# Side-chain swaps in an antibody against a DUF1902 protein

Target, a DUF1902 domain-containing protein from the Cyanobacteriota/Melainabacteria group: MTLNDPRKIYTHATNASSNETGAVLHVRYKGTSRDIALDILEVESGTADDEIKRAVAAFLDTSLDDLKLLVIERHENGNLTMRPPAVFG

Starting antibody Fv: VH: EVKLLESGPGLVQPSQTLSLTCTVSGFLLTYKSLSWVRQPPGKGLEWIAAIKNTGRKQYNSALKSRLSINRDTSKSQVFLKMNSLQTEDTAIYFCTRDGGAYPFGYWGPGTMVTVSS VL: DIQMTQSPPSLSASLGDKVTITCQASQDIKDELAWYQQKPGKAPRQLIRYASTLLLGTPSRFSGSGSGRDFSFSISNVASEDIASYYCLQDYSLYTFGAGTKLEIK

Co-folded model of the target and the binder:
Amino acid sequence: MTLNDPRKIYTHATNASSNETGAVLHVRYKGTSRDIALDILEVESGTADDEIKRAVAAFLDTSLDDLKLLVIERHENGNLTMRPPAVFG
Amino acid sequence: EVKLLESGPGLVQPSQTLSLTCTVSGFLLTYKSLSWVRQPPGKGLEWIAAIKNTGRKQYNSALKSRLSINRDTSKSQVFLKMNSLQTEDTAIYFCTRDGGAYPFGYWGPGTMVTVSS
Amino acid sequence: DIQMTQSPPSLSASLGDKVTITCQASQDIKDELAWYQQKPGKAPRQLIRYASTLLLGTPSRFSGSGSGRDFSFSISNVASEDIASYYCLQDYSLYTFGAGTKLEIK
Repeated sequence: MTLNDPRKIYTHATNASSNETGAVLHVRYKGTSRDIALDILEVESGTADDEIKRAVAAFLDTSLDDLKLLVIERHENGNLTMRPPAVFG
Repeated sequence: EVKLLESGPGLVQPSQTLSLTCTVSGFLLTYKSLSWVRQPPGKGLEWIAAIKNTGRKQYNSALKSRLSINRDTSKSQVFLKMNSLQTEDTAIYFCTRDGGAYPFGYWGPGTMVTVSS
Repeated sequence: DIQMTQSPPSLSASLGDKVTITCQASQDIKDELAWYQQKPGKAPRQLIRYASTLLLGTPSRFSGSGSGRDFSFSISNVASEDIASYYCLQDYSLYTFGAGTKLEIK
């Protein structure tokens, strides 16, 4: 049943997280996705895009040049998404 | 609160191996990179080695053959070894955190290492 | 490795002067340059990152400029608390400090 389920099962323990530590950055880059808590990056939802990219480059141990063309979307729940730009639209 | 603290032998003799430890708190070594920087008395700052949050190691090319950097993430410690000490290696040795947007934004107080016969 | 050439090695200034320190990189480092202040017996303190962005708590009389290979750091209205050594740092590829500039007040 669950072998072919495309949906991942989320842990129940995250519901006990503090509001201060709950926001994440979803990074979609080079065909992969990962979540990084904003407090690990030491950034906030309002932090400038360039500063967020520099923090992510350091965390991933990758060149800032690799991230410069990515876009950052800010969501109302405080989460962020970093992803390739949409192909024209 | 981010803190870094160096510890080392103080006085060592030429040809011996220097062993330094940086103990950190307020962050995980799997999230942030750590570097060693030294400063001979009355002279400038010299970066010597780094260990990235990924575990990747980097060395100053002029010193690389004598250096080894390692860590124990469970103890929040980074270790530096430097072989074949000479009197020119006399310096204050600092550990400093690199990570995120701020290269070397947090520093330990430094530890003095004197290489003398 | 990238070399950083910092000039001058020392400066003597009167209170209220404007002083300028330069760093030149051996290759294009974009804006990946920071400026540090170090007072005697203390660890360095970062004043400026990304060539020109002042850190919180850096007095506005400090400024930085430049990109590519040529960078400048200036102190307007030099004060007695500015007696220190100043260093540039490139972090574009590995890490390289400039040789430093010692500022004295006369």

The target site combines helical residues, including Ile40, Glu51, Arg54 and Phe59, with the loop residues Glu42 and Asp61. Initially, the heavy chain meets Ile40, Glu42, Phe59 and Asp61, while the light chain faces Glu51 and Arg54. Numbering is sequential along each chain.

All structures and outcomes are computed, with nothing measured in a lab. Each design is compared with the baseline, the best design so far.

## Design 1: heavy-chain T54I and light-chain Y50R

Problem: What is the predicted verdict on T54I with Y50R?

Solution: Unfavorable, with weaker binding expected. In CDR-H2, Ile54 lacks threonine's hydroxyl and loses the hydrogen bond to target Asp61. In CDR-L2, Tyr50 lies against target Glu51 and Arg54; arginine forms salt bridges with Asp50 and Glu51 but brings positive charge near Arg54. Either swap could be responsible.

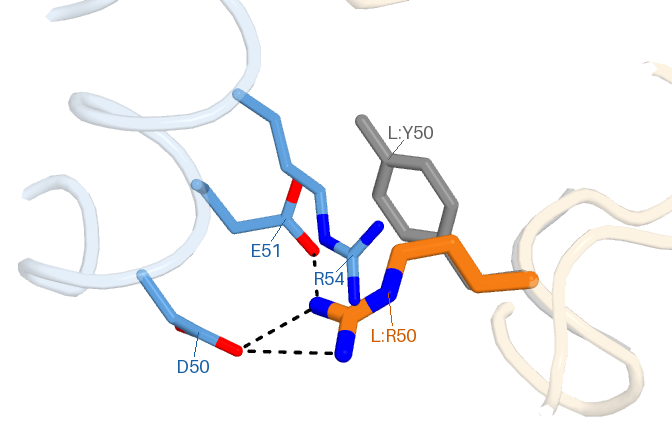
Light-chain Y50R beside target Asp50, Glu51 and Arg54, with the old side chain gray, the new one orange and target residues blue. In every panel, a dashed line is a polar contact in that particular model; the discussion ignores those that don't recur across predictions.

## Design 2: heavy-chain Q58L

Problem: Which is predicted to bind more strongly, Q58L or the baseline?

Solution: Neither; they look equivalent. This CDR-H2 position makes no lasting target contact as glutamine or leucine, which may explain the indifference.

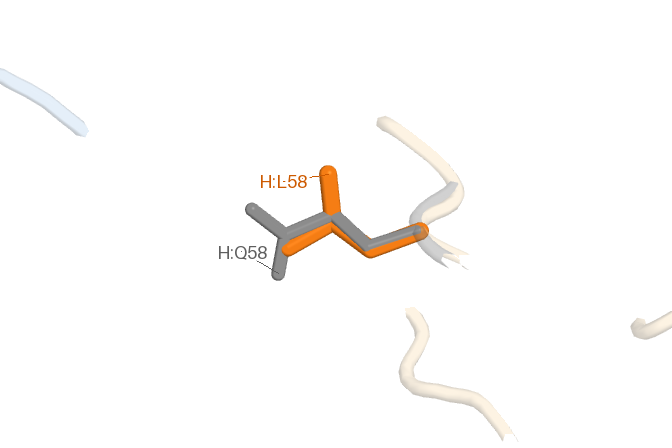
Heavy-chain Q58L, with no target residue close enough to draw.

## Design 3: heavy-chain R56H and Y102R

Problem: Is R56H with Y102R a predicted improvement?

Solution: No, it is a step backward. In CDR-H2, the shorter, mostly neutral histidine gives up Arg56's salt bridge with target Asp61. In CDR-H3, position 102 trades a faint contact with Glu51 for one with Glu42. The lost bridge is a plausible cause, though untested alone.

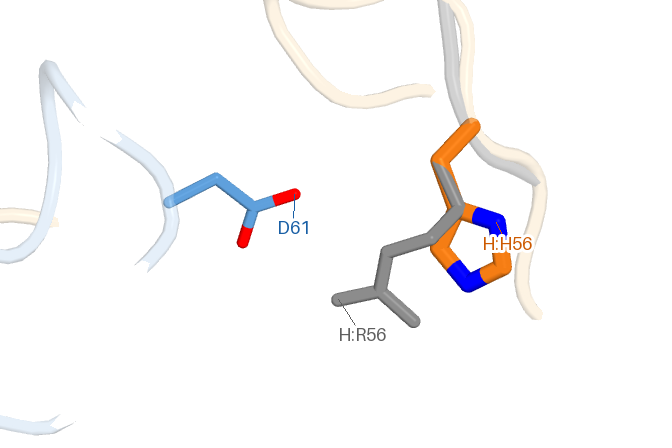
Heavy-chain R56H beside target Asp61.

## Design 4: heavy-chain T30V and light-chain D31Y

Problem: Is T30V with D31Y bad news for predicted binding?

Solution: No, neither good nor bad. Position 30 in CDR-H1 has no persistent contact either way. In CDR-L1, tyrosine removes Asp31's salt bridge with target Arg54, and the pose shifts. That bridge appears dispensable here.

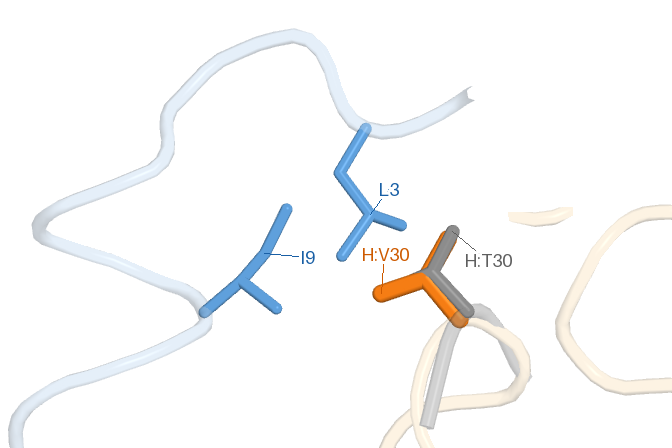
Heavy-chain T30V with target Leu3 and Ile9.

## Design 5: heavy-chain Y31H and light-chain Y50W

Problem: Is the antibody predicted to bind better with Y31H and Y50W?

Solution: Yes, better, and both swaps enter the baseline. In a shifted pose, His31 in CDR-H1 keeps tyrosine's contact with target Ile40 but loses Phe59. Trp50 still rests against Glu51 and Arg54, where its broader ring may cover their side chains better. This comparison cannot divide the credit.

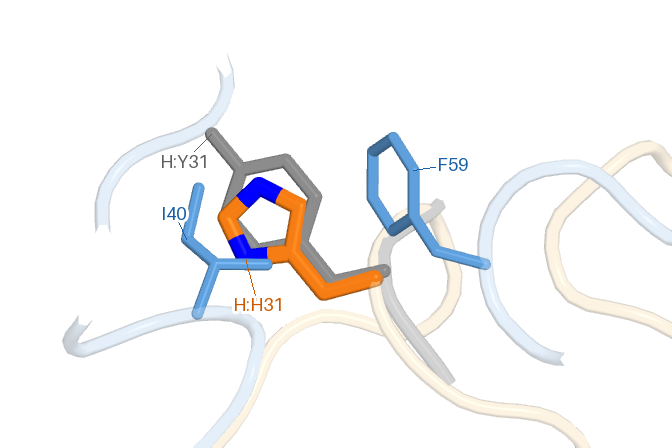
Heavy-chain Y31H beside target Ile40 and Phe59.

## Design 6: light-chain W50Y

Problem: Does W50Y strengthen the modelled hold on the target?

Solution: No, predicted binding gets weaker. The pose moves, and tyrosine retains target Arg54 but loses Glu51. With His31 unchanged, this isolates a benefit from tryptophan.

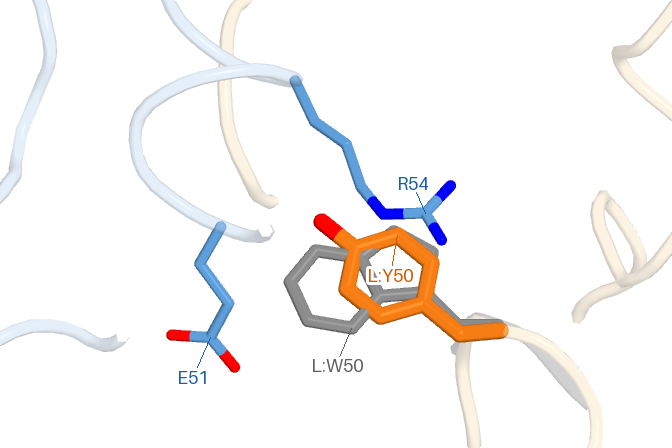
Light-chain W50Y beside target Glu51 and Arg54.

## Design 7: heavy-chain N53L

Problem: What is the computed verdict on N53L?

Solution: Strongly unfavorable, with much weaker binding predicted. Asn53 in CDR-H2 hydrogen-bonds to the backbone of target Phe59, which leucine's side chain cannot do. The variant yields no reliable pose, so its contacts are unknown, but the asparagine probably acts as an anchor.

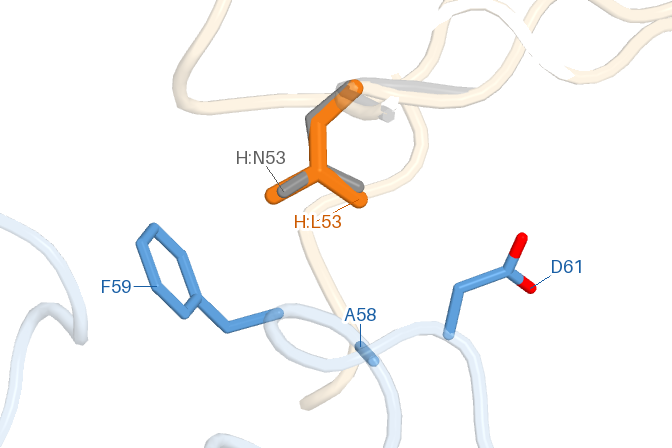
Heavy-chain N53L laid onto the earlier pose, with target Ala58, Phe59 and Asp61.

## Design 8: light-chain L55Q

Problem: How does L55Q rank against the baseline in predicted binding?

Solution: They look equivalent. The pose shifts, but neither leucine nor glutamine at this CDR-L2 position engages the target consistently.

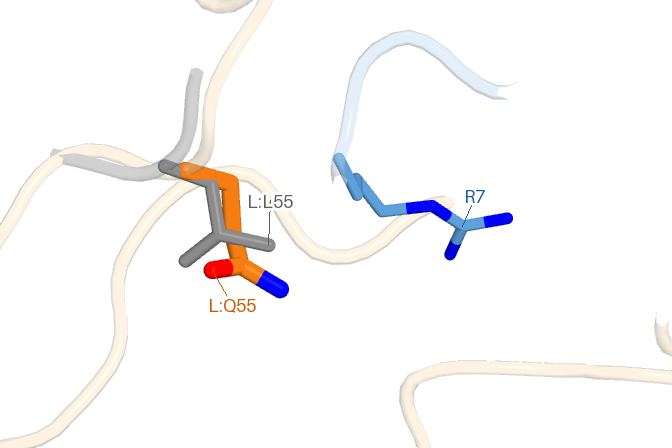
Light-chain L55Q with target Arg7.

## Design 9: heavy-chain G99K

Problem: Is G99K expected to improve on the baseline?

Solution: No, it is on par. Gly99 in CDR-H3 grazes target Ala58, while lysine only brushes Glu42. As the pose shifts, the heavy-chain Gly100 backbone gains a hydrogen bond to Glu42, and Tyr102 gains one to Glu51. These bring no net predicted benefit, so Gly99 stays.

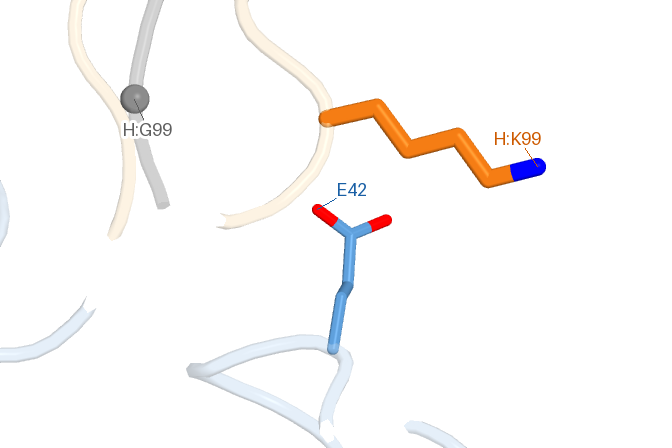
Heavy-chain G99K beside target Glu42.

## Design 10: heavy-chain A101G

Problem: Is A101G bad news for modelled binding?

Solution: No, it is good news, and the swap joins the baseline. Ala101 in CDR-H3 lightly touches target Glu51, Arg54 and Ala55; glycine skims Arg54, Ala55 and Ala58. The pose changes, and heavy-chain Tyr102 and the Gly100 backbone both gain hydrogen bonds to Glu42. Removing the methyl group may give the loop room or flexibility to settle there.

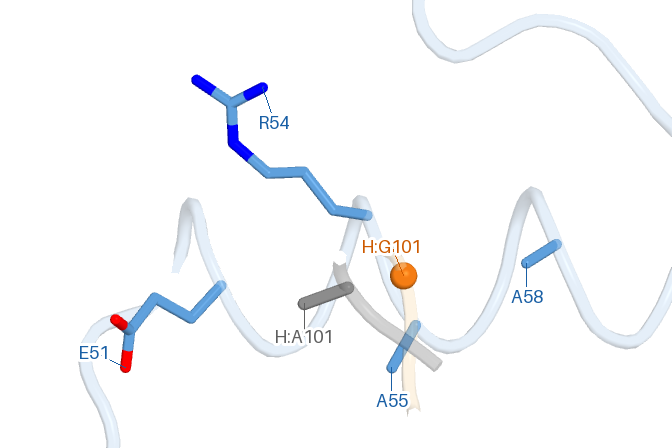
Heavy-chain A101G with target Glu51, Arg54, Ala55 and Ala58.

## Design 11: light-chain W50Y

Problem: With heavy-chain Gly101 present, is binding predicted to be better with W50Y?

Solution: No, worse. This time both rings lie against target Glu51 and Arg54, so the contacts do not explain the difference. Tryptophan's larger surface remains a possible reason.

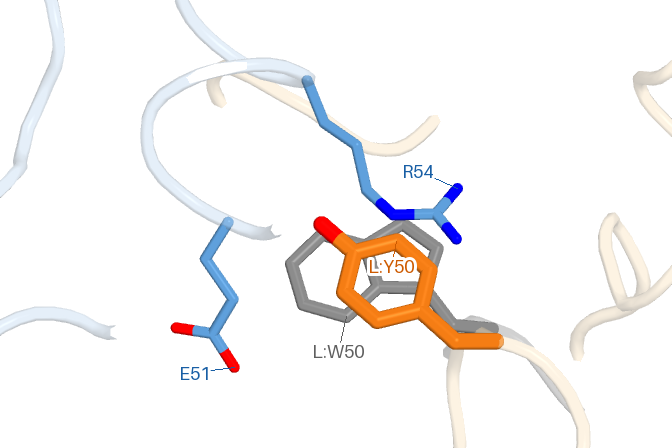
Light-chain W50Y with target Glu51 and Arg54.

## Design 12: heavy-chain G99N and G100Y

Problem: Do G99N and G100Y strengthen the predicted hold?

Solution: No, modelled binding gets far weaker. Asn99, like glycine, only grazes target Glu42. Tyr100 presses against Glu42 in place of the backbone hydrogen bond, and heavy-chain Tyr102 loses its bond too. Added bulk probably disturbs the loop, though neither swap is isolated.

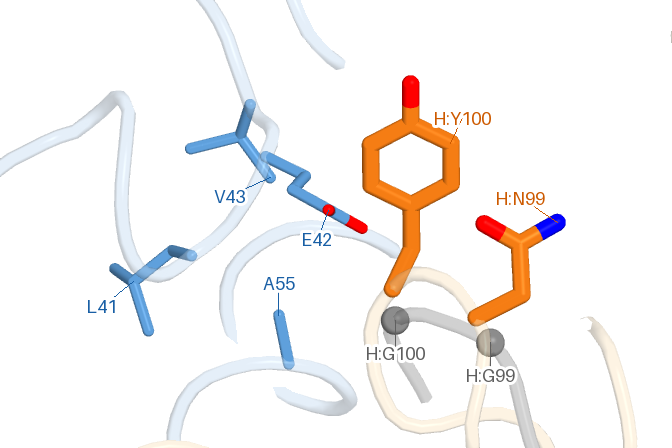
Heavy-chain G99N and G100Y with target Leu41, Glu42, Val43 and Ala55.

## Design 13: heavy-chain K57L and G99K

Problem: What is the predicted verdict on K57L with G99K?

Solution: Unfavorable, with weaker binding expected. Position 57 in CDR-H2 makes no lasting contact with either side chain, and position 99 still just brushes target Glu42. Heavy-chain Tyr106 replaces Tyr102 in hydrogen-bonding to Glu42, suggesting a rearranged CDR-H3.

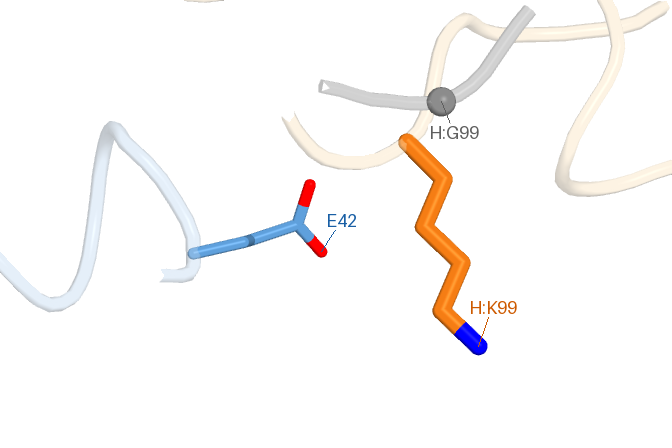
Heavy-chain G99K near target Glu42.

## Design 14: heavy-chain G99K

Problem: Which is predicted to bind more strongly, G99K alone or the baseline?

Solution: The baseline. Lysine forms no salt bridge with target Glu42, and heavy-chain Tyr106 again replaces Tyr102, so this exchange does not need K57L. Neutral alongside Ala101, G99K may now disrupt the arrangement that Gly101 allows.

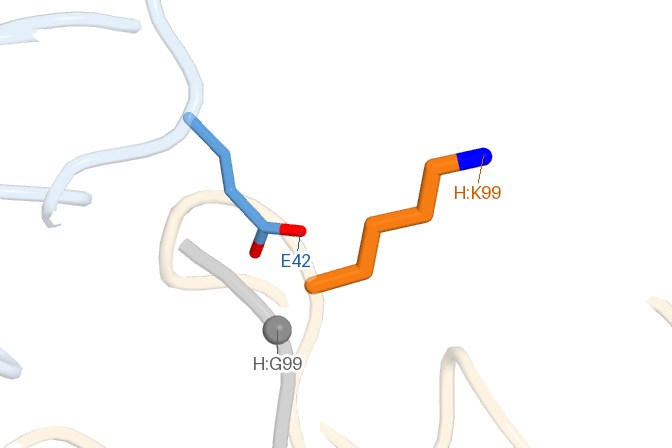
Heavy-chain G99K next to target Glu42.

## Design 15: heavy-chain Y102I

Problem: Is Y102I a predicted improvement?

Solution: No, it is a step backward. Isoleucine loses tyrosine's hydrogen bond to target Glu42 and finds no stable contact. The ring's reach and its hydroxyl probably suit this carboxylate.

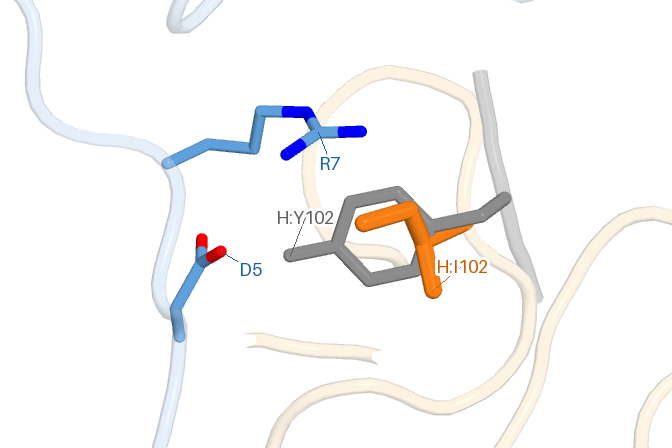
Heavy-chain Y102I with target Asp5 and Arg7.

## Design 16: light-chain D31N

Problem: Is D31N bad news for predicted binding?

Solution: No, neither good nor bad, and the baseline stays. A hydrogen bond replaces the salt bridge with target Arg54. As in design 4, this charge appears optional, perhaps because neighboring light-chain Glu32 also pairs with Arg54.

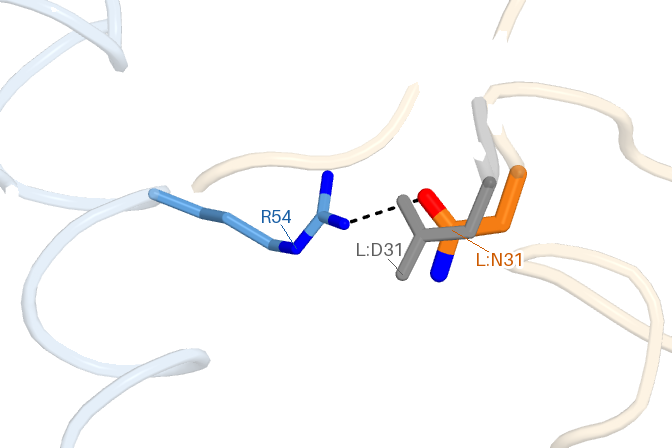
Light-chain D31N beside target Arg54.

## The overall best

Design 10 carries heavy-chain Y31H and A101G with light-chain Y50W. It is predicted to bind far better than the start, with a confidently modelled interface.

Final sequence: VH: EVKLLESGPGLVQPSQTLSLTCTVSGFLLTHKSLSWVRQPPGKGLEWIAAIKNTGRKQYNSALKSRLSINRDTSKSQVFLKMNSLQTEDTAIYFCTRDGGGYPFGYWGPGTMVTVSS VL: DIQMTQSPPSLSASLGDKVTITCQASQDIKDELAWYQQKPGKAPRQLIRWASTLLLGTPSRFSGSGSGRDFSFSISNVASEDIASYYCLQDYSLYTFGAGTKLEIK

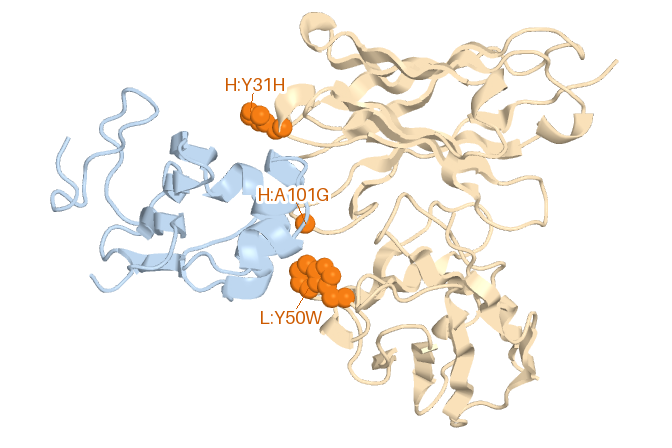
The final complex, with the target pale blue, the antibody pale orange and side chains that differ from the start as orange spheres.

## What this target wants

The predictions favor hydrogen-bond donors and positive charges around the target's acidic loop residues. Glu42 takes salt bridges from heavy-chain Lys32 and Arg97, and hydrogen bonds from Tyr102 and the Gly100 backbone. Glycines at 99 to 101 appear to support that arrangement. Asp61 pairs with heavy-chain Thr54 and Arg56, although their swaps are tested only in combinations.

Along the helices, the predictions favor heavy-chain Asn53 at the Phe59 backbone and the broad ring of light-chain Trp50 against Glu51 and Arg54. Heavy-chain His31 rests on Ile40, with no separately established benefit. Light-chain Asp31 and Glu32 pair with Arg54, and Lys30 with Asp65, though Asp31 is replaceable.

The predictions argue against leucine at heavy-chain 53, isoleucine at 102, added bulk in the CDR-H3 glycine stretch, and tyrosine in place of light-chain Trp50. Swaps away from the interface, at heavy-chain 58 and light-chain 55, offer no predicted gain.